User: A phenylalanine closes a helix on this target, and right after it comes a loop of cysteine, alanine and leucine. It is an unusual landmark: a bulky aromatic beside a sulfur-bearing residue and small or greasy neighbours. The target is an NYN domain-containing protein from Actinomycetota, and the sequence may cover only one of its domains.
Target sequence: MRRVRVYVDGFNLYHGMKAQFGRAFHWLDLEALGRTLLRPGQRLDLVRYFTARVREHDAGRRRQVTYLEALHAFCALVETQEGRFQQKTCRCFACQATWTTYEEKETDVNLAVALVEDAALDRFDIALIVSADSDLCPAIRAVRRIRPGSKIIAIFPPKRHSDELKRTADAVYWLGRDKLRQSQLPPEVITPSGIKLTRPSYWG
The binder is a nanobody, numbered sequentially along the chain.
Starting nanobody: QVQLQESGGGLVQPGGSLRLSCAASGDTSTILKMGWYRQSPGKQRELVATITLYGNTNHVYSVKGRFTISRENAKNAWYLQMNSLKPEDTGVYYCHARLPGPRFSWGQGTQVTVSS

A model of the two together, with the target as the first chain:
Amino acid sequence: MRRVRVYVDGFNLYHGMKAQFGRAFHWLDLEALGRTLLRPGQRLDLVRYFTARVREHDAGRRRQVTYLEALHAFCALVETQEGRFQQKTCRCFACQATWTTYEEKETDVNLAVALVEDAALDRFDIALIVSADSDLCPAIRAVRRIRPGSKIIAIFPPKRHSDELKRTADAVYWLGRDKLRQSQLPPEVITPSGIKLTRPSYWG
Amino acid sequence: QVQLQESGGGLVQPGGSLRLSCAASGDTSTILKMGWYRQSPGKQRELVATITLYGNTNHVYSVKGRFTISRENAKNAWYLQMNSLKPEDTGVYYCHARLPGPRFSWGQGTQVTVSS
Repeated sequence: MRRVRVYVDGFNLYHGMKAQFGRAFHWLDLEALGRTLLRPGQRLDLVRYFTARVREHDAGRRRQVTYLEALHAFCALVETQEGRFQQKTCRCFACQATWTTYEEKETDVNLAVALVEDAALDRFDIALIVSADSDLCPAIRAVRRIRPGSKIIAIFPPKRHSDELKRTADAVYWLGRDKLRQSQLPPEVITPSGIKLTRPSYWG
Repeated sequence: QVQLQESGGGLVQPGGSLRLSCAASGDTSTILKMGWYRQSPGKQRELVATITLYGNTNHVYSVKGRFTISRENAKNAWYLQMNSLKPEDTGVYYCHARLPGPRFSWGQGTQVTVSS
């Protein structure tokens, strides 16, 4: 059985789904999705989900926490890695007004490092990269140098693509409605500690 | 069904070490992920560490570098090596198995007390 690992660029996927399908498919079972992308003779070993913490006290943050907990409770093969936000104070030079913004940091770096590290440690035969971020191309080239026999497949989220990734990966696949629709978590997920997590009404 | 039995808890001084063991019996071929949770008095049970069927480990931040989960498939067992123990590590430690469905199996718990 060929070993498959899936590397998910969380925000790239989220925004792709939002752009084409609105909020319909965000309650996503990443393990089920990974299984729909396998061919005969392939085994799903791990899904690595790279995201960043949404700003505290935001309804979006509460939905993110609920989703991550439900994902971990329901899925056996999903690991999350969160990047950090850097708070930045911005200033208008014309009027001197100030405001606070949050900038995602380290998510793409974490994915790239994880991919190259896993290749160096002989942890997959095939990597599926769910992202259209061409900044990942150097990591793919590094994997090819380290493990020339491995296969790297770019999985483009809805309404997302990268010509550079298409040229750099060994193959590409575009995510469509059917795979996203069939890969949804149950509306309610019970955690190991007995807590009931419900799909946010905002996502449905 | 899968039955789980913990062992190796006890009383230890701060900075000490313990090794927890979990033995699984029954339909052990159905186990997809193995782990340890802990529960301090008055708190909810919280994750400590997991290891997947394929050997990937995850440790929560508060125990990284001090605790190590491992497994021994031939014995249907997994372990938690706990080093540099702190009073805040005190609690009941439960081994945990994730089954298809999803379903879960829990051990009865073993007490770990870190006190001088």
How does it sit there?

Model: The aromatic is the target's Phe74, followed by Cys75, Ala76 and Leu77. In the starting model, the binder's CDR3 residue Arg98 hydrogen-bonds through its side chain to the backbone of target Ala73, Phe74 and Cys75, while Pro102 rests on Phe74. CDR1 residues Leu32 and Lys33 cover Ala76. In CDR2, Tyr54 lies against target Arg43, Asp45 and Leu77, and Asn56 hydrogen-bonds to Arg5. His96, Phe104 and the framework residues Tyr37 and Trp106 gather around Pro192. Structures and binding outcomes alike are computed, not measured, and any of them may be mistaken. This design is the first reference.

User: How does Y54I + R98I alter the way the binder is predicted to recognise the target?

Model: Recognition is predicted to worsen, so the reference stays. In the reference, CDR2 Tyr54 touches target Arg43, Asp45 and Leu77, and CDR3 Arg98 holds the backbone around Phe74. The model settles on no reliable placement for either isoleucine. A likely factor is that isoleucine's side chain cannot hydrogen-bond as arginine's does, but the two substitutions come together and the blame cannot be divided.

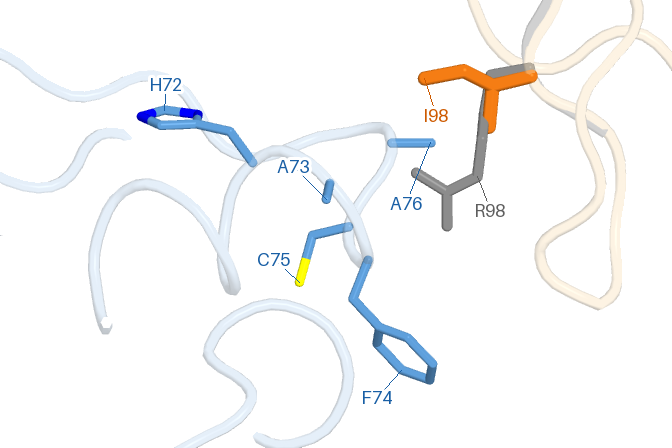
R98I, with the old side chain in gray, the new one in orange and target residues His72, Ala73, Phe74, Cys75 and Ala76 in blue, laid onto the earlier design's pose. Each close-up shows one of several predicted models, with close polar atoms joined by dashes; some don't hold up in repeat predictions, and the text doesn't count them.

User: Take position 54 alone. Does Y54S leave predicted binding intact?

Model: No, it is predicted to impair binding, and the reference is kept. Tyr54 spreads over target Arg43, Asp45 and Leu77 from CDR2. Serine keeps a hydroxyl but has no ring, and its position is not modelled with confidence. The probable cost is the lost surface of the aromatic side chain.

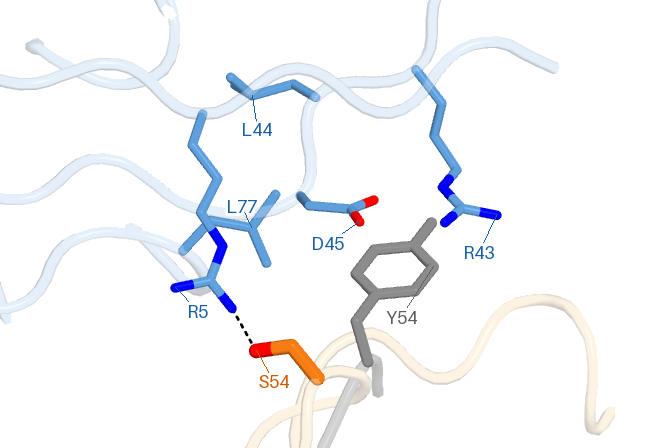
Y54S beside target residues Arg5, Arg43, Leu44, Asp45 and Leu77.

User: In which direction does P102G push predicted binding?

Model: Nowhere; it is predicted to stay about level, and the reference is not replaced. Pro102, in CDR3, rests on target Phe74. Glycine has no side chain to do so, and the model is unsure where it lies. Perhaps the proline's contact contributes little in this setting, though the uncertain placement leaves that open.

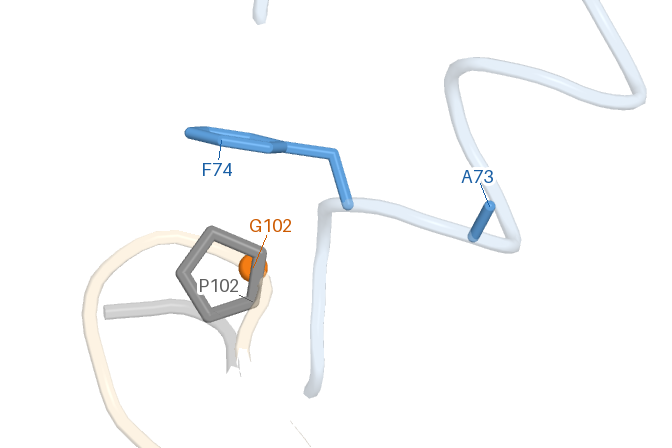
P102G near target residues Ala73 and Phe74.

User: Would swapping the reference for the Y54F variant improve the predicted hit against the target?

Model: No, it is a predicted setback, so the reference remains. Phenylalanine keeps tyrosine's ring and drops only the hydroxyl. Tyr54 meets target Arg43, Asp45 and Leu77, a patch with charged as well as greasy parts, whereas the contacts of Phe54 cannot be read reliably. The inference is that a ring alone is not enough here, and that the polar hydroxyl helps.

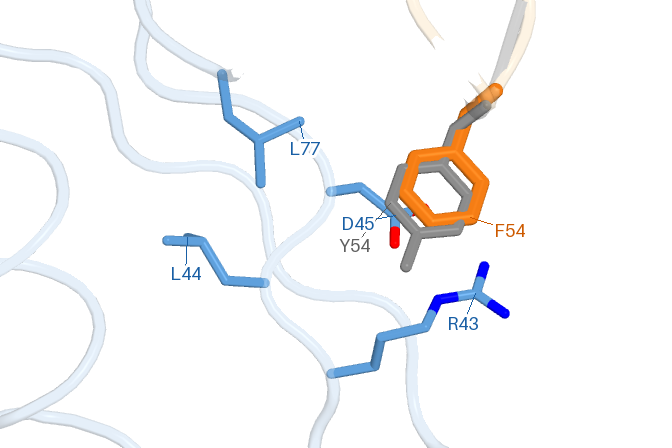
Y54F beside target residues Arg43, Leu44, Asp45 and Leu77.

User: Consider Y54L. Is it predicted to raise, lower or preserve binding to the target?

Model: It is predicted to lower it, and the reference carries on unchanged. Leucine could suit target Leu77, but it offers neither a ring nor a hydroxyl to the Arg43 and Asp45 side of the patch. That probably explains the loss, although the model gives no dependable view of Leu54.

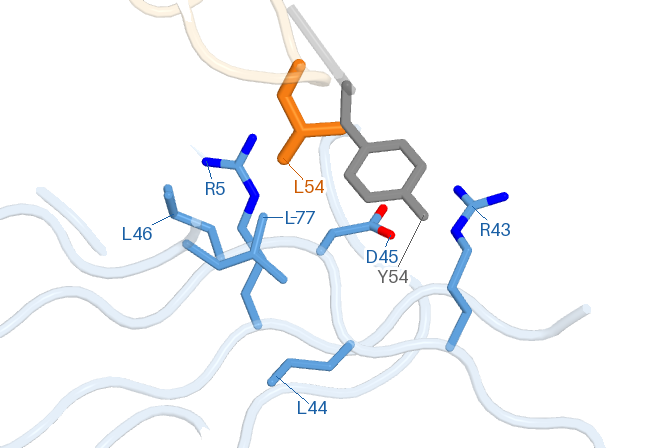
Y54L beside target residues Arg5, Arg43, Leu44, Asp45, Leu46 and Leu77.

User: Is the R98Q variant predicted to be a stronger binder than the reference?

Model: Yes, far stronger by prediction, and it becomes the new reference. Arg98 hydrogen-bonds to the backbone of target Ala73, Phe74 and Cys75 and lies against Phe74, Cys75 and Ala76. Gln98 keeps the bonds to Ala73 and Phe74 and the contact with Ala76. Elsewhere, Tyr37 leaves Pro192 and Asn56 loses its bond to Arg5. It seems that a neutral, polar side chain can do this job without arginine's charge. Still, the contact list gets shorter, so it does not account for so large a gain.

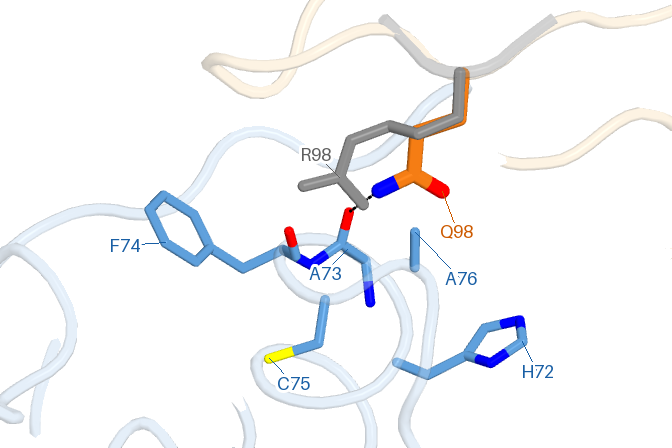
R98Q beside target residues His72, Ala73, Phe74, Cys75 and Ala76.

User: With Gln98 in place, how does G101K alter the way the binder is predicted to recognise the target?

Model: Recognition is predicted to worsen severely, so the Gln98 design stays as the reference. Gly101, in CDR3, only grazes target Phe74, and Lys101 does no more. Tyr37 even regains Pro192, and Asn56 its bond to Arg5. The contacts therefore don't explain the drop. Lysine's added bulk and charge are possible causes, no more than that.

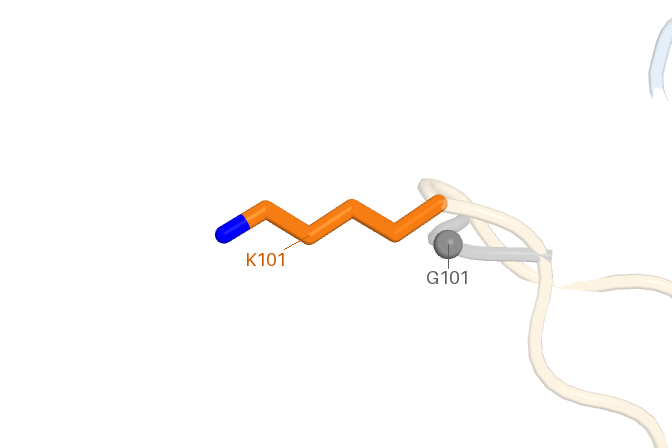
G101K, with no target residue close enough to be drawn.

User: Does K33G + F104Y leave predicted binding intact?

Model: No, it is predicted to impair binding badly, and the reference holds. Lys33 in CDR1 covers target Ala76, and Phe104 in CDR3 lies on Thr191 and Pro192. Glycine removes a whole side chain, while tyrosine adds a polar hydroxyl to a ring that faces a proline. Either could hurt, but neither new residue is placed with confidence and the pair cannot be separated.

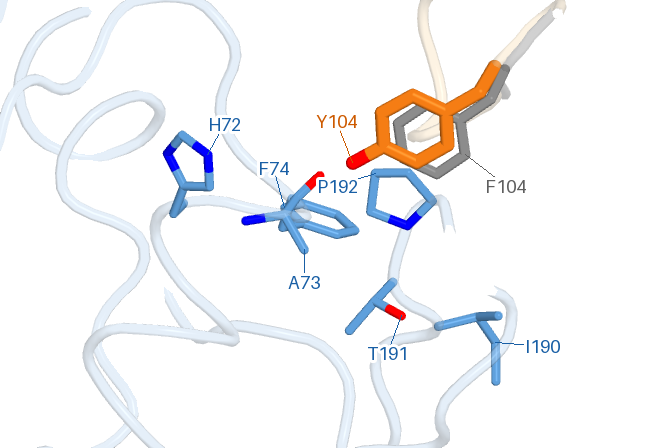
F104Y, laid onto the earlier design's pose, with target residues His72, Ala73, Phe74, Ile190, Thr191 and Pro192.

User: P102G again, this time on the Gln98 background. In which direction does it push predicted binding?

Model: Upward, by prediction, and this variant becomes the reference. Pro102 rests on target Phe74, and Gly102 scarcely meets it. In exchange, framework Trp106 gains a side-chain hydrogen bond to the backbone of Pro192. That new bond may be part of the gain. The same substitution was predicted to be neutral alongside Arg98, so its value appears to depend on its surroundings.

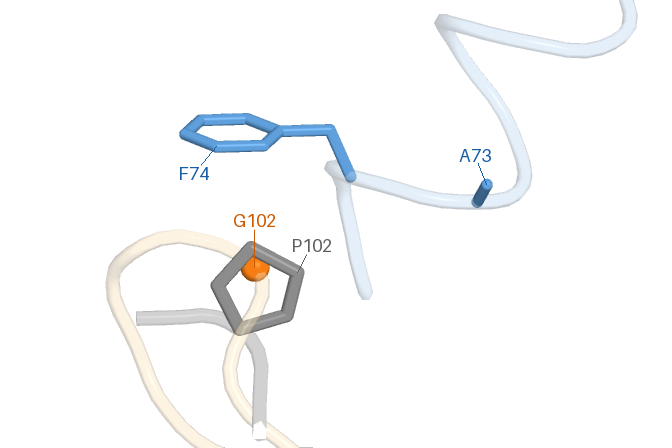
P102G, on the Gln98 background, near target residues Ala73 and Phe74.

User: Would swapping the reference for the T52S variant improve the predicted hit against the target?

Model: No, it is a large predicted setback, and the reference stays. Thr52, in CDR2, packs against target Leu77; Ser52 hardly reaches it. Trp106 also loses its bond to the backbone of Pro192. Serine lacks threonine's methyl group, which likely weakens the greasy contact with Leu77, though the predicted drop is bigger than such a small change would suggest.

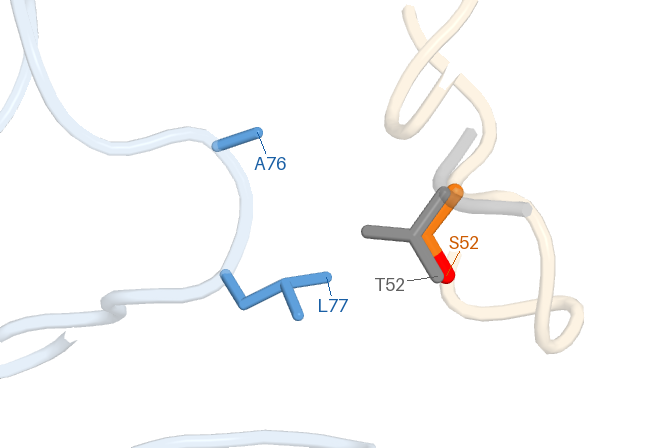
T52S beside target residues Ala76 and Leu77.

User: Consider Y54T + N56T. Is the pair predicted to raise, lower or preserve binding to the target?

Model: It is predicted to lower it, so the reference is retained. Tyr54 touches target Arg43, Asp45 and Leu77, but Thr54 keeps only Asp45. Asn56, also in CDR2, now packs on Leu46 and hydrogen-bonds to Glu79, while Thr56 just brushes Glu79. The whole binding pose shifts, and Thr52, His96 and Trp106 lose contacts too. Threonine's smaller size at position 54 probably matters, but the share of each substitution is unknown.

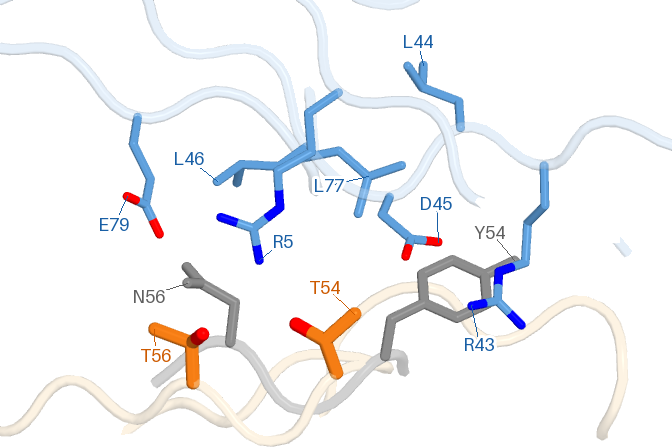
Y54T + N56T beside target residues Arg5, Arg43, Leu44, Asp45, Leu46, Leu77 and Glu79.

User: Is the N56D + P100R variant predicted to be a stronger binder than the reference?

Model: Yes, stronger by prediction, and it is the new reference. Asn56 gives up its bond to target Glu79; Asp56 forms salt bridges with Arg5 and Arg123 and still packs on Leu46. Pro100, in CDR3, has no steady target contact, whereas Arg100 packs on Arg35 despite their like charges. Lys33 and Gln98 gain side-chain bonds to the backbone of Ala76 and His72, and the backbone of Gly102 pairs with that of Phe74. Asp56's opposite charge to the two arginines is a plausible source of the gain, but Arg100 arrives with it and the credit stays shared.

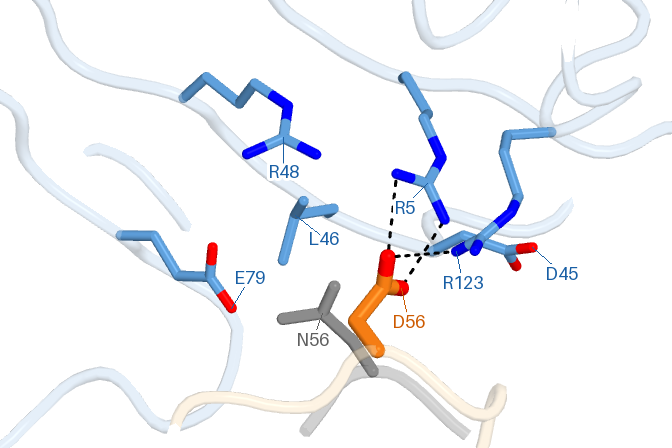
N56D beside target residues Arg5, Asp45, Leu46, Arg48, Glu79 and Arg123.

User: Back to position 101. How does G101W alter the way the binder is predicted to recognise the target?

Model: Recognition is predicted to worsen greatly, and the reference is unchanged. Gly101 lightly touches target Phe74. An aromatic might look like a good partner for that ring, yet the model finds no trustworthy placement for Trp101. Like lysine, tryptophan is much larger than glycine, so the likeliest reading is that this spot has little room for a side chain.

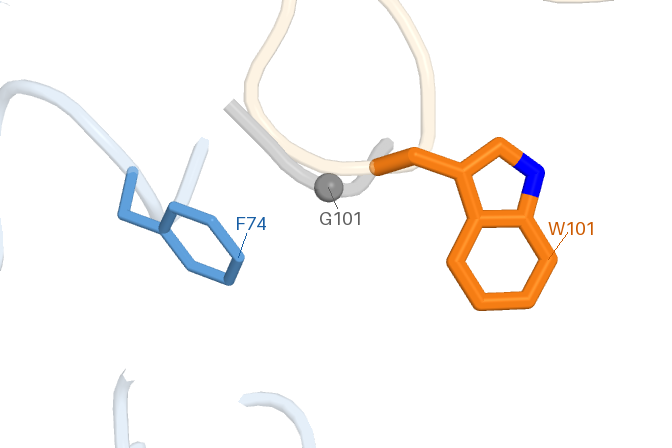
G101W, laid onto the earlier design's pose, near target residue Phe74.

User: Does Y54E leave predicted binding intact?

Model: No, it is predicted to impair binding heavily, and the reference remains. Tyr54 still covers target Arg43, Asp45 and Leu77. Glutamate could attract Arg43, but it would bring a negative charge near Asp45 and has no ring to offer Leu77. That mismatch is a reasonable guess at the cause; the pose of Glu54 itself is unclear.

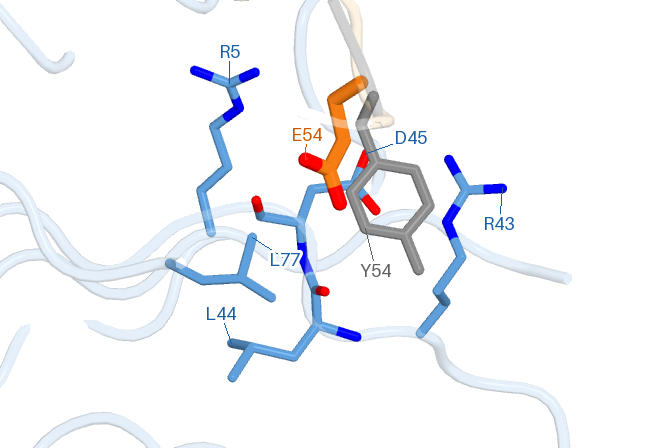
Y54E, laid onto the earlier design's pose, with target residues Arg5, Arg43, Leu44, Asp45 and Leu77.

User: In which direction does L32F + K33L push predicted binding?

Model: Downward, and far, by prediction; the reference is kept. In CDR1, Leu32 packs on target Ala76 and Leu77, while Lys33 covers Ala76 and hydrogen-bonds to its backbone. Leucine's side chain cannot make that bond, which probably contributes. Phe32 changes at the same time, and neither new side chain is confidently placed, so the loss cannot be pinned on one of them.

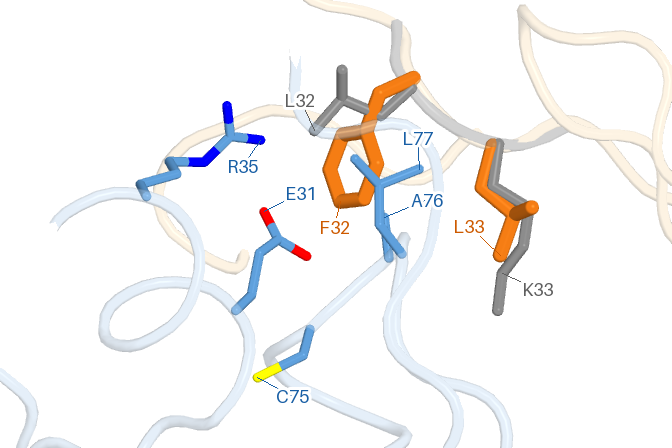
L32F + K33L, laid onto the earlier design's pose, with target residues Glu31, Arg35, Cys75, Ala76 and Leu77.

User: Which design is best overall, then?

Model: The reference carrying N56D, R98Q, P100R and P102G, which is predicted to bind far better than the starting nanobody.
Final nanobody: QVQLQESGGGLVQPGGSLRLSCAASGDTSTILKMGWYRQSPGKQRELVATITLYGDTNHVYSVKGRFTISRENAKNAWYLQMNSLKPEDTGVYYCHAQLRGGRFSWGQGTQVTVSS

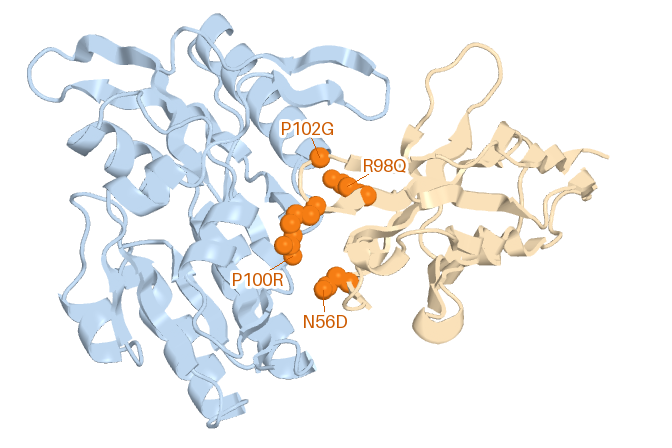
The whole final complex, with the target in pale blue, the binder in pale orange and the side chains that differ from the start as orange spheres.

User: What does this target want from a binder?

Model: The predictions favor tyrosine at binder position 54, against target Arg43, Asp45 and Leu77. Phenylalanine, leucine, serine and glutamate each fare worse there, so the site seems to want a ring and a hydroxyl together. Beside it, threonine at 52 is favored over serine for contact with Leu77.

Around Phe74, position 98 favors a neutral side chain that can hydrogen-bond to the target's backbone, as glutamine does. Position 101 favors glycine, with lysine and tryptophan both to be avoided. Glycine at 102 helps once Gln98 is present, but not alongside Arg98.

At 56, a negative charge facing Arg5 and Arg123 looks promising, though it is tested only together with Arg100. That arginine sits near the like-charged Arg35, so its own value is uncertain. Leu32 and Lys33 over Ala76, and Phe104 against Thr191 and Pro192, look worth keeping, but their substitutions are tried only in pairs. His96 and Trp106 also meet Pro192 and are never varied, so their importance is inferred from contacts alone.